Design review of a minibinder against YjbR

The target was the YjbR protein from Mycobacteriales, or possibly one domain of it.

Target sequence: MNSSETPDDSPTRTPSFDDIAGRVRELCLVHPEVREEQAWVGLRWCVGTKTFAHVLDIVDGHPPAYATAADTDGPTSVLMFRSGGDELEALRHAGAPFFATSWRRDEIGLMLGHETDWDEVAELLTESYLLRAPQRLRGGGQ

Starting binder sequence: SELERLIREFNAARRRPGADPREVRALKERVEAAAKRVGTPEAADQVIKVTAAFMRFLTAVEDRAEREEDEREERGERQ

In silico complex, binder last:
């Protein structure tokens, strides 16, 4: 619980991982049949067996794979999510705060902080969910 | 060297059919510890490569499991 946070003072304060994970959790749990689970690092949200969101911290260059992909030693929280089509290609080339990974082409990372556009995050997570969800959960016909 | 042996064990473990992600991760961690003891830039570069290989291994395991699940669902839906 961080009762000392104020919007007026936020521009210089980095949100905690717990604050960021809580915001991501809220955005994930609006979708049906979502489960939260511990990942190797951080937290992930799945529909069925398929992960569509994952948050973790990069601290002092760890985990090294994420630090290398994001080109930072941290400290920073990151959201990993799935994208497709033209949006994936745009995000792969957008530059910071977005980054691509070398191990999964359709996975994009986004560094999260006090400047994060949470409406944009909600849209990205909805698209990620729809890419991963079984057809029966995708509006009754897809 | 010990670092080189651990890297070879890591690569062998991840390439084995039915490789266990817990075992592969344990070997990755042993590589990281050995590289820290060596403390050279060359050892740090090897950790970067081992870490990338580990992430590719995990991704492949997950992708295979997802494809097998999708195939089962398609067969069940065609009944």
């Amino acid at each position: 619980m961080n009762s000392s946070e104020t919007p007026d003072d936020s521009p210089t304060r980095t949100p905690s991982f717990d604050d960021i994970a809580g915001r991501v959790r809220e955005l994930c749990l609006v979708h049906p049949e979502v489960r939260e689970e511990q990942a190797w690092v951080g937290l992930r949200w799945c529909v069925g067996t398929k992960t569509f969101a994952h948050v973790l911290d990069i601290v002092d260059g760890h985990p090294p794979a994420y630090a290398t992909a994001a080109d930072t030693d941290g400290p920073t929280s990151v959201l990993m999510f799935r994208s497709g089509g033209d949006e994936l290609e745009a995000l792969r080339h957008a530059g910071a705060p977005f980054f691509a990974t070398s191990w999964r082409r359709d996975e994009i990372g986004l560094m999260l902080g006090h400047e994060t556009d949470w409406d944009e995050v909600a849209e990205l997570l909805t698209e990620s969910y729809l890419l991963r969800a079984p057809q029966r959960l995708r509006g009754g016909g897809q | 060297s010990e670092l080189e042996r651990l890297i070879r064990e890591f690569n062998a473990a991840r390439r084995r059919p039915g490789a266990d992600p817990r075992e592969v991760r344990a070997l990755k961690e042993r590589v990281e510890a050995a590289a820290k003891r060596v403390g050279t830039p060359e050892a740090a570069d090897q950790v970067i490569k081992v870490t990338a290989a580990f992430m590719r291994f995990l991704t492949a395991v997950e992708d295979r499991a997802e494809r097998e699940e999708d195939e089962r669902e398609e067969r069940g839906e065609r009944q």

All structures and binding changes described here were predicted by computation, and none was observed experimentally.

The first design made the mutation M55Q in the binder's third helix, where Met55 had packed against the target's Ala65, Tyr66 and Trp103. Predicted binding was much weaker than for the starting sequence, which remained the reference, the best design so far. The model could not place the mutant reliably. In this sequence, the interface may have depended on the methionine's nonpolar packing.

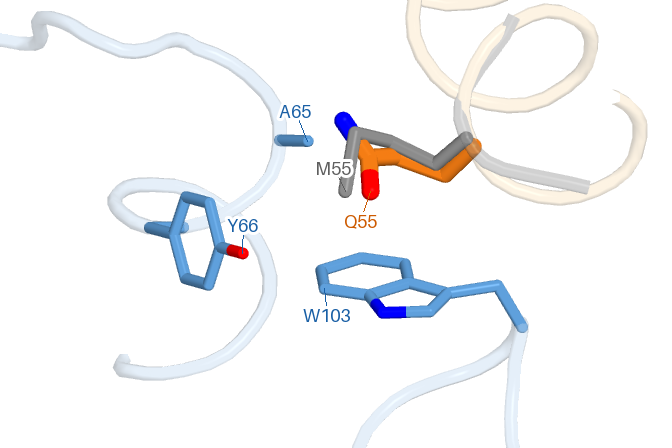
M55Q laid onto the earlier design's pose, with the old side chain in gray, the new one in orange and target residues Ala65, Tyr66 and Trp103 in blue. Each close-up shows one of several predicted models, with close polar atoms joined by dashes; a bond that most other predictions lack is treated as absent in the text.

R56P changed the next binder residue, an arginine that had rested against the target's Trp103. This design was less likely to bind, by the model, and was set aside. No dependable complex emerged. Proline lacks the amide hydrogen needed for a helical hydrogen bond, so it probably disturbed the third helix as well as removing the arginine's contact.

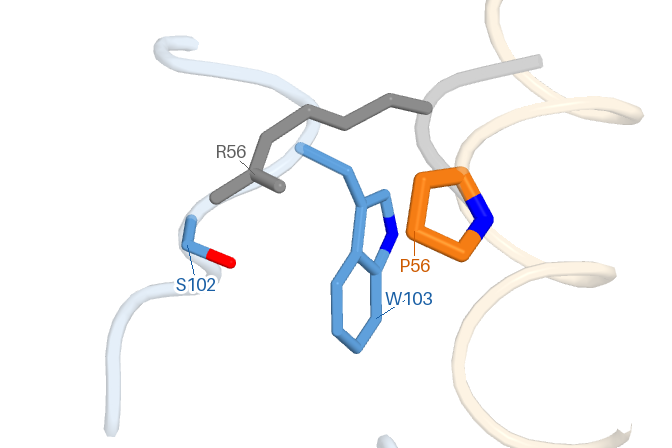
R56P, shown with target residues Ser102 and Trp103.

In the binder's second helix, R25Y replaced an arginine that had lain against Trp40, in a target loop. The predicted gain was large, and this design became the reference. Tyr25 also packed against Trp40, and binder Val47 picked up a contact with the target's Pro64. A broad, rigid ring plausibly suited the tryptophan better than a flexible, charged chain, and may have helped seat the rest of the binder.

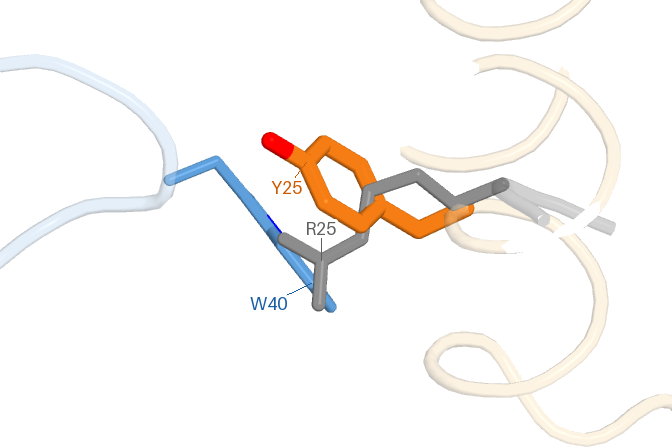
R25Y beside the target's Trp40.

P21R lay one turn earlier in that helix, where the binder's proline had only grazed the target's Trp40. The predicted effect was strongly negative, so Pro21 stayed. Arg21 formed no lasting contact with the target. So small a lost contact hardly explained the result, although proline often fits well near the start of a helix and may have helped position Tyr25.

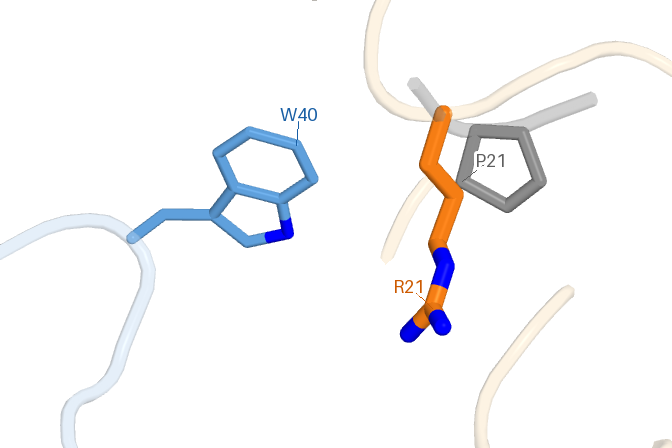
P21R, with the target's Trp40 drawn.

Y25V exchanged the binder tyrosine that leaned on the target's Trp40 for valine. Binding was predicted to be much weaker, and the tyrosine was kept. Val25 had no consistent partner on the target. Since arginine and tyrosine had both reached Trp40, valine was probably too short, and being nonpolar did not make up for that.

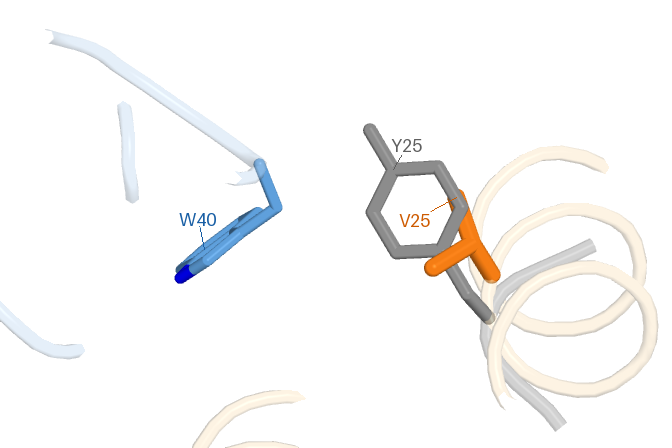
Y25V, shown with Trp40 of the target.

Back in the third helix, E62F put phenylalanine in place of a binder glutamate that had formed a salt bridge with the target's Arg104. The mutation was expected to hurt considerably and was dropped. The model found no convincing bound arrangement. A likely cause was the removal of a negative charge from beside the target's Arg44 and Arg104.

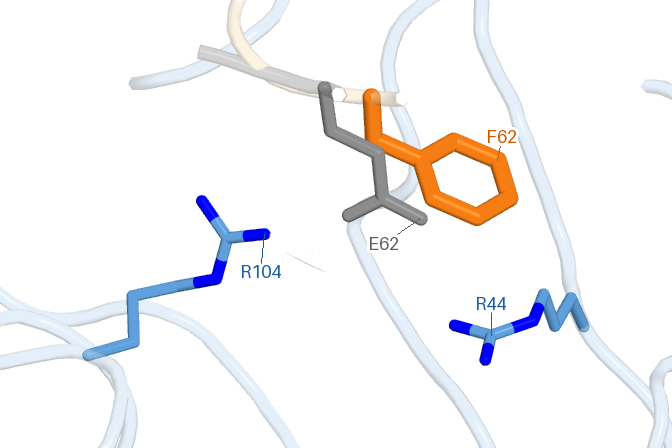
E62F with target residues Arg44 and Arg104.

T59I altered binder Thr59, which had hydrogen-bonded to the backbone of the target's Trp103 and packed against Arg104. The result was a large predicted loss, leaving the reference unchanged. Ile59 touched both target residues but made no hydrogen bond. Elsewhere, binder Arg56 lost its contact with Trp103, while binder Glu69 gained one with the target's Gly48. The site seemed to prefer a small polar side chain to added bulk.

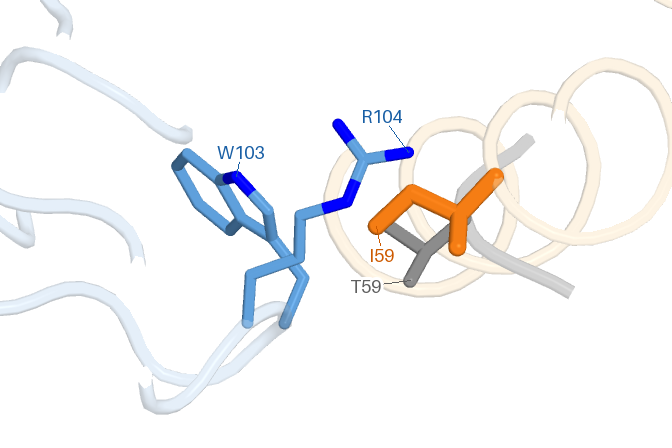
T59I alongside the target's Trp103 and Arg104.

E62W placed tryptophan at the binder position whose glutamate had paired with the target's Arg104. The model rated this design far less likely to bind, and Glu62 was retained. Trp62 lay against the target's Arg44, but the salt bridge was gone. Aromatic rings can stack favorably with arginine, yet here such packing appeared to be a poor substitute for an opposite charge.

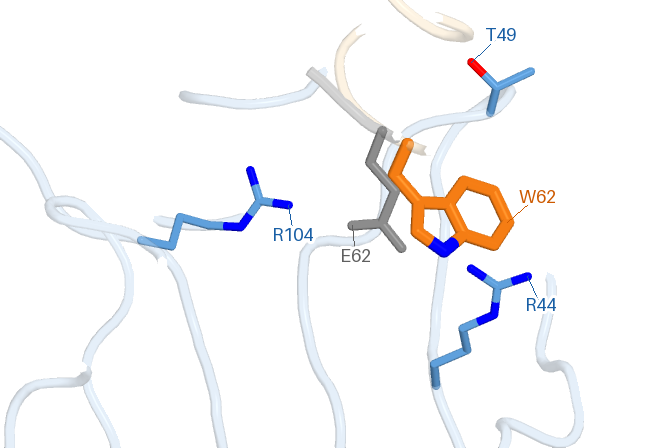
E62W with Arg44, Thr49 and Arg104 of the target.

L58K introduced lysine where the binder's Leu58 had packed against the target's Trp40 from the third helix. Predicted binding was weaker, and the mutation was not kept. Lys58 still touched Trp40, so a missing contact could not account for the difference. Leucine's branched hydrocarbon presumably covered the ring better, without bringing a charge close to a nonpolar patch.

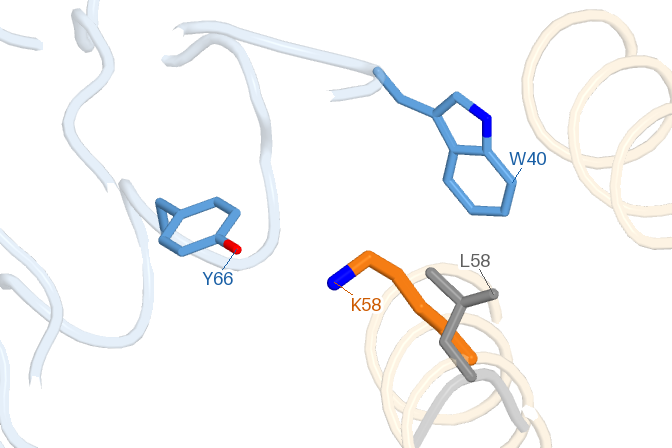
L58K, shown with target residues Trp40 and Tyr66.

M55Q was then made in the reference carrying Tyr25, in which binder Met55 contacted the target's Tyr66 and Trp103. The predicted effect was positive, and R25Y/M55Q became the reference. Gln55 kept both packing contacts and added a hydrogen bond to Tyr66. The same mutation had caused a large predicted loss in the starting sequence, which differed only at position 25. Perhaps Tyr25 held the binder firmly enough for the amide to find its partner, since hydrogen bonds demand more exact geometry than nonpolar packing does.

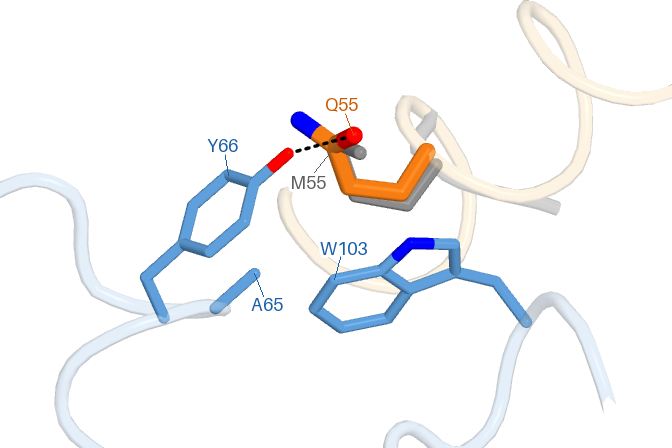
M55Q with the target's Ala65, Tyr66 and Trp103.

T59R substituted arginine for binder Thr59, which in this reference both touched and hydrogen-bonded to the target's Arg104. Predicted binding fell sharply, so the threonine remained. The binder's placement became uncertain. A long, positive side chain may have crowded and repelled Arg104, in keeping with the preference for a small residue suggested by T59I.

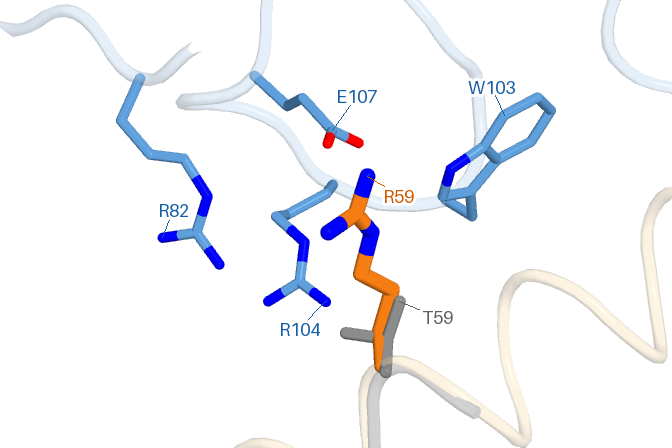
T59R laid onto the earlier design's pose, with target residues Arg82, Trp103, Arg104 and Glu107.

A52G removed a methyl group from the binder's third helix, where Ala52 had only brushed the target's Ala65 and Ser102. Predicted binding was essentially unchanged, and the reference kept its alanine. Gly52 remained in marginal contact with Ala65. The methyl group apparently contributed little, and glycine's usual cost to a helix did not show.

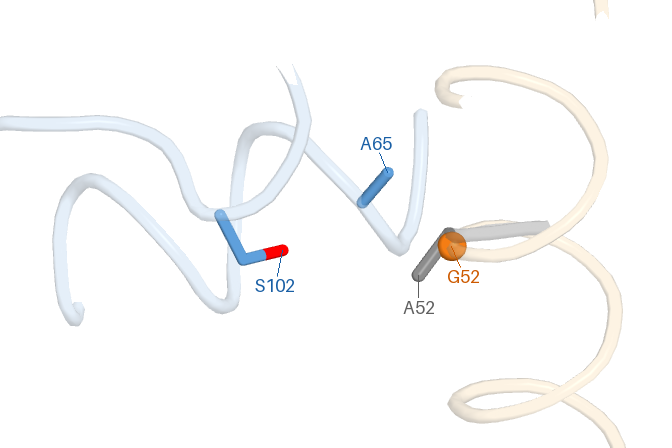
A52G near the target's Ala65 and Ser102.

Q55V replaced the binder glutamine that hydrogen-bonded to the target's Tyr66 and packed against both Tyr66 and Trp103. This brought a large predicted loss, and Gln55 stayed. Val55 touched the target's Trp40 and Trp103 but no longer Tyr66. Binder Lys28 also came against Trp40, while binder Arg56 parted from Trp103. Methionine and glutamine had both reached Tyr66, which suggested that valine was too short and that the interface had shifted around it.

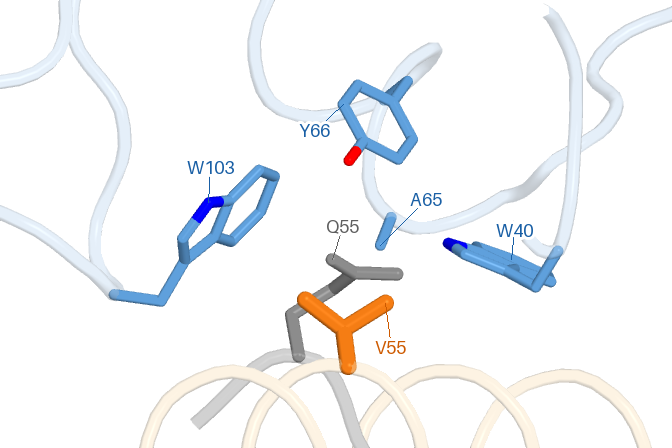
Q55V with target residues Trp40, Ala65, Tyr66 and Trp103.

Farther along the third helix, E69A changed a binder glutamate that had lain against the target's Gly48 and Thr49, hydrogen-bonding to both the backbone and side chain of Thr49. By the model, the design was much less likely to bind, and it was discarded. Ala69 made only glancing contact with Thr49. The lost hydrogen bonds had probably helped secure this end of the helix to the target loop.

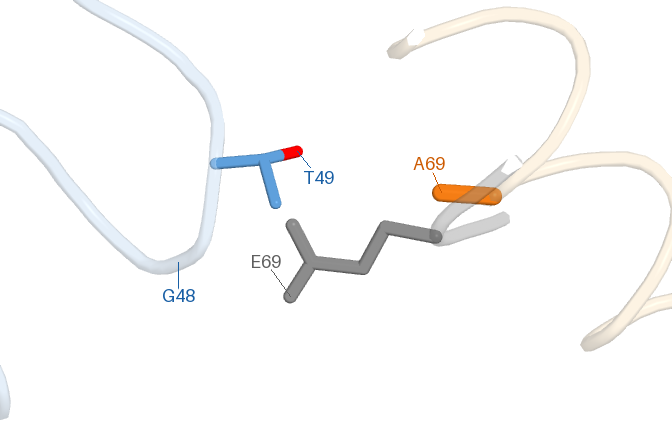
E69A, shown with Gly48 and Thr49 of the target.

T51S took a methyl group from binder Thr51, a third-helix residue that had packed against the target's Pro64. Predicted binding was stronger, and the mutation joined the reference. Ser51 touched both Pro64 and the target's Ala65, and hydrogen-bonded to the Ala65 backbone. Without the branch, the hydroxyl may have been freer to approach the loop at a suitable angle.

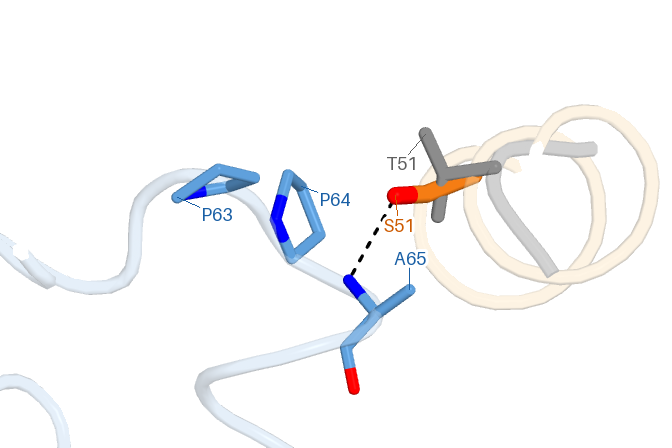
T51S beside target residues Pro63, Pro64 and Ala65.

E62S put serine in place of binder Glu62, which now formed salt bridges with the target's Arg44 and Arg104. The mutation was expected to hurt greatly, and the reference stood. The model could not settle on how this design would sit. With a small polar residue faring poorly, as the aromatic ones had, the missing negative charge was the simplest shared explanation.

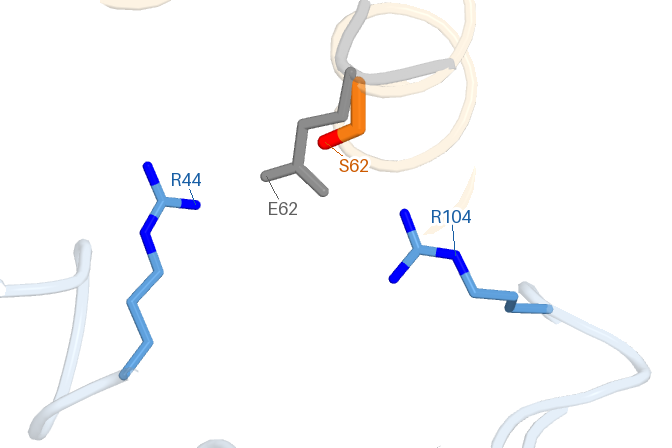
E62S laid onto the earlier design's pose, with the target's Arg44 and Arg104.

The best design overall carried R25Y/T51S/M55Q. Its predicted binding was much stronger than that of the starting sequence, and its interface was modelled with confidence.

Final binder sequence: SELERLIREFNAARRRPGADPREVYALKERVEAAAKRVGTPEAADQVIKVSAAFQRFLTAVEDRAEREEDEREERGERQ

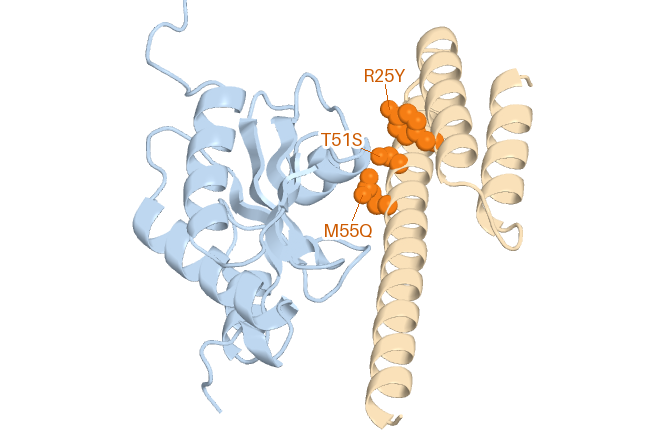
The whole final complex, with the target in pale blue, the binder in pale orange and the side chains that differ from the start as orange spheres.

Taken together, the predictions favored a binder that surrounded the target's Trp40 with rings and nonpolar side chains, supplied here by Pro21, Tyr25, Phe54 and Leu58. Tyrosine was the best residue tried at binder position 25. Against the target's Pro64, Ala65 and Tyr66, the model preferred polar groups of suitable reach: a small hydroxyl at binder position 51 and a long, neutral amide at 55, the latter only once Tyr25 was present. Binder Val47, Ile48 and Arg56 added packing against the target's Pro64, Thr68 and Trp103, respectively.

Along the target's basic surface, the predictions favored an acidic residue at binder position 62, facing Arg44 and Arg104, with a small polar threonine nearby at 59. Binder Asp63, Glu66 and Asp70 formed further salt bridges with the target's Arg104, Arg132 and Lys50, respectively, though none was tested by mutation. Glutamate was also preferred to alanine at binder position 69, even though its contacts with the target's Thr49 did not appear in the final modelled interface.

The binder changes to avoid, by the model, were removing the charge at 62, adding bulk at 59, shortening 25 or 55 to valine, placing a positive charge at 21 or 58, and putting proline into the helix at 56. The opposite predicted effects of M55Q in two backgrounds showed that such verdicts could depend on the rest of the interface.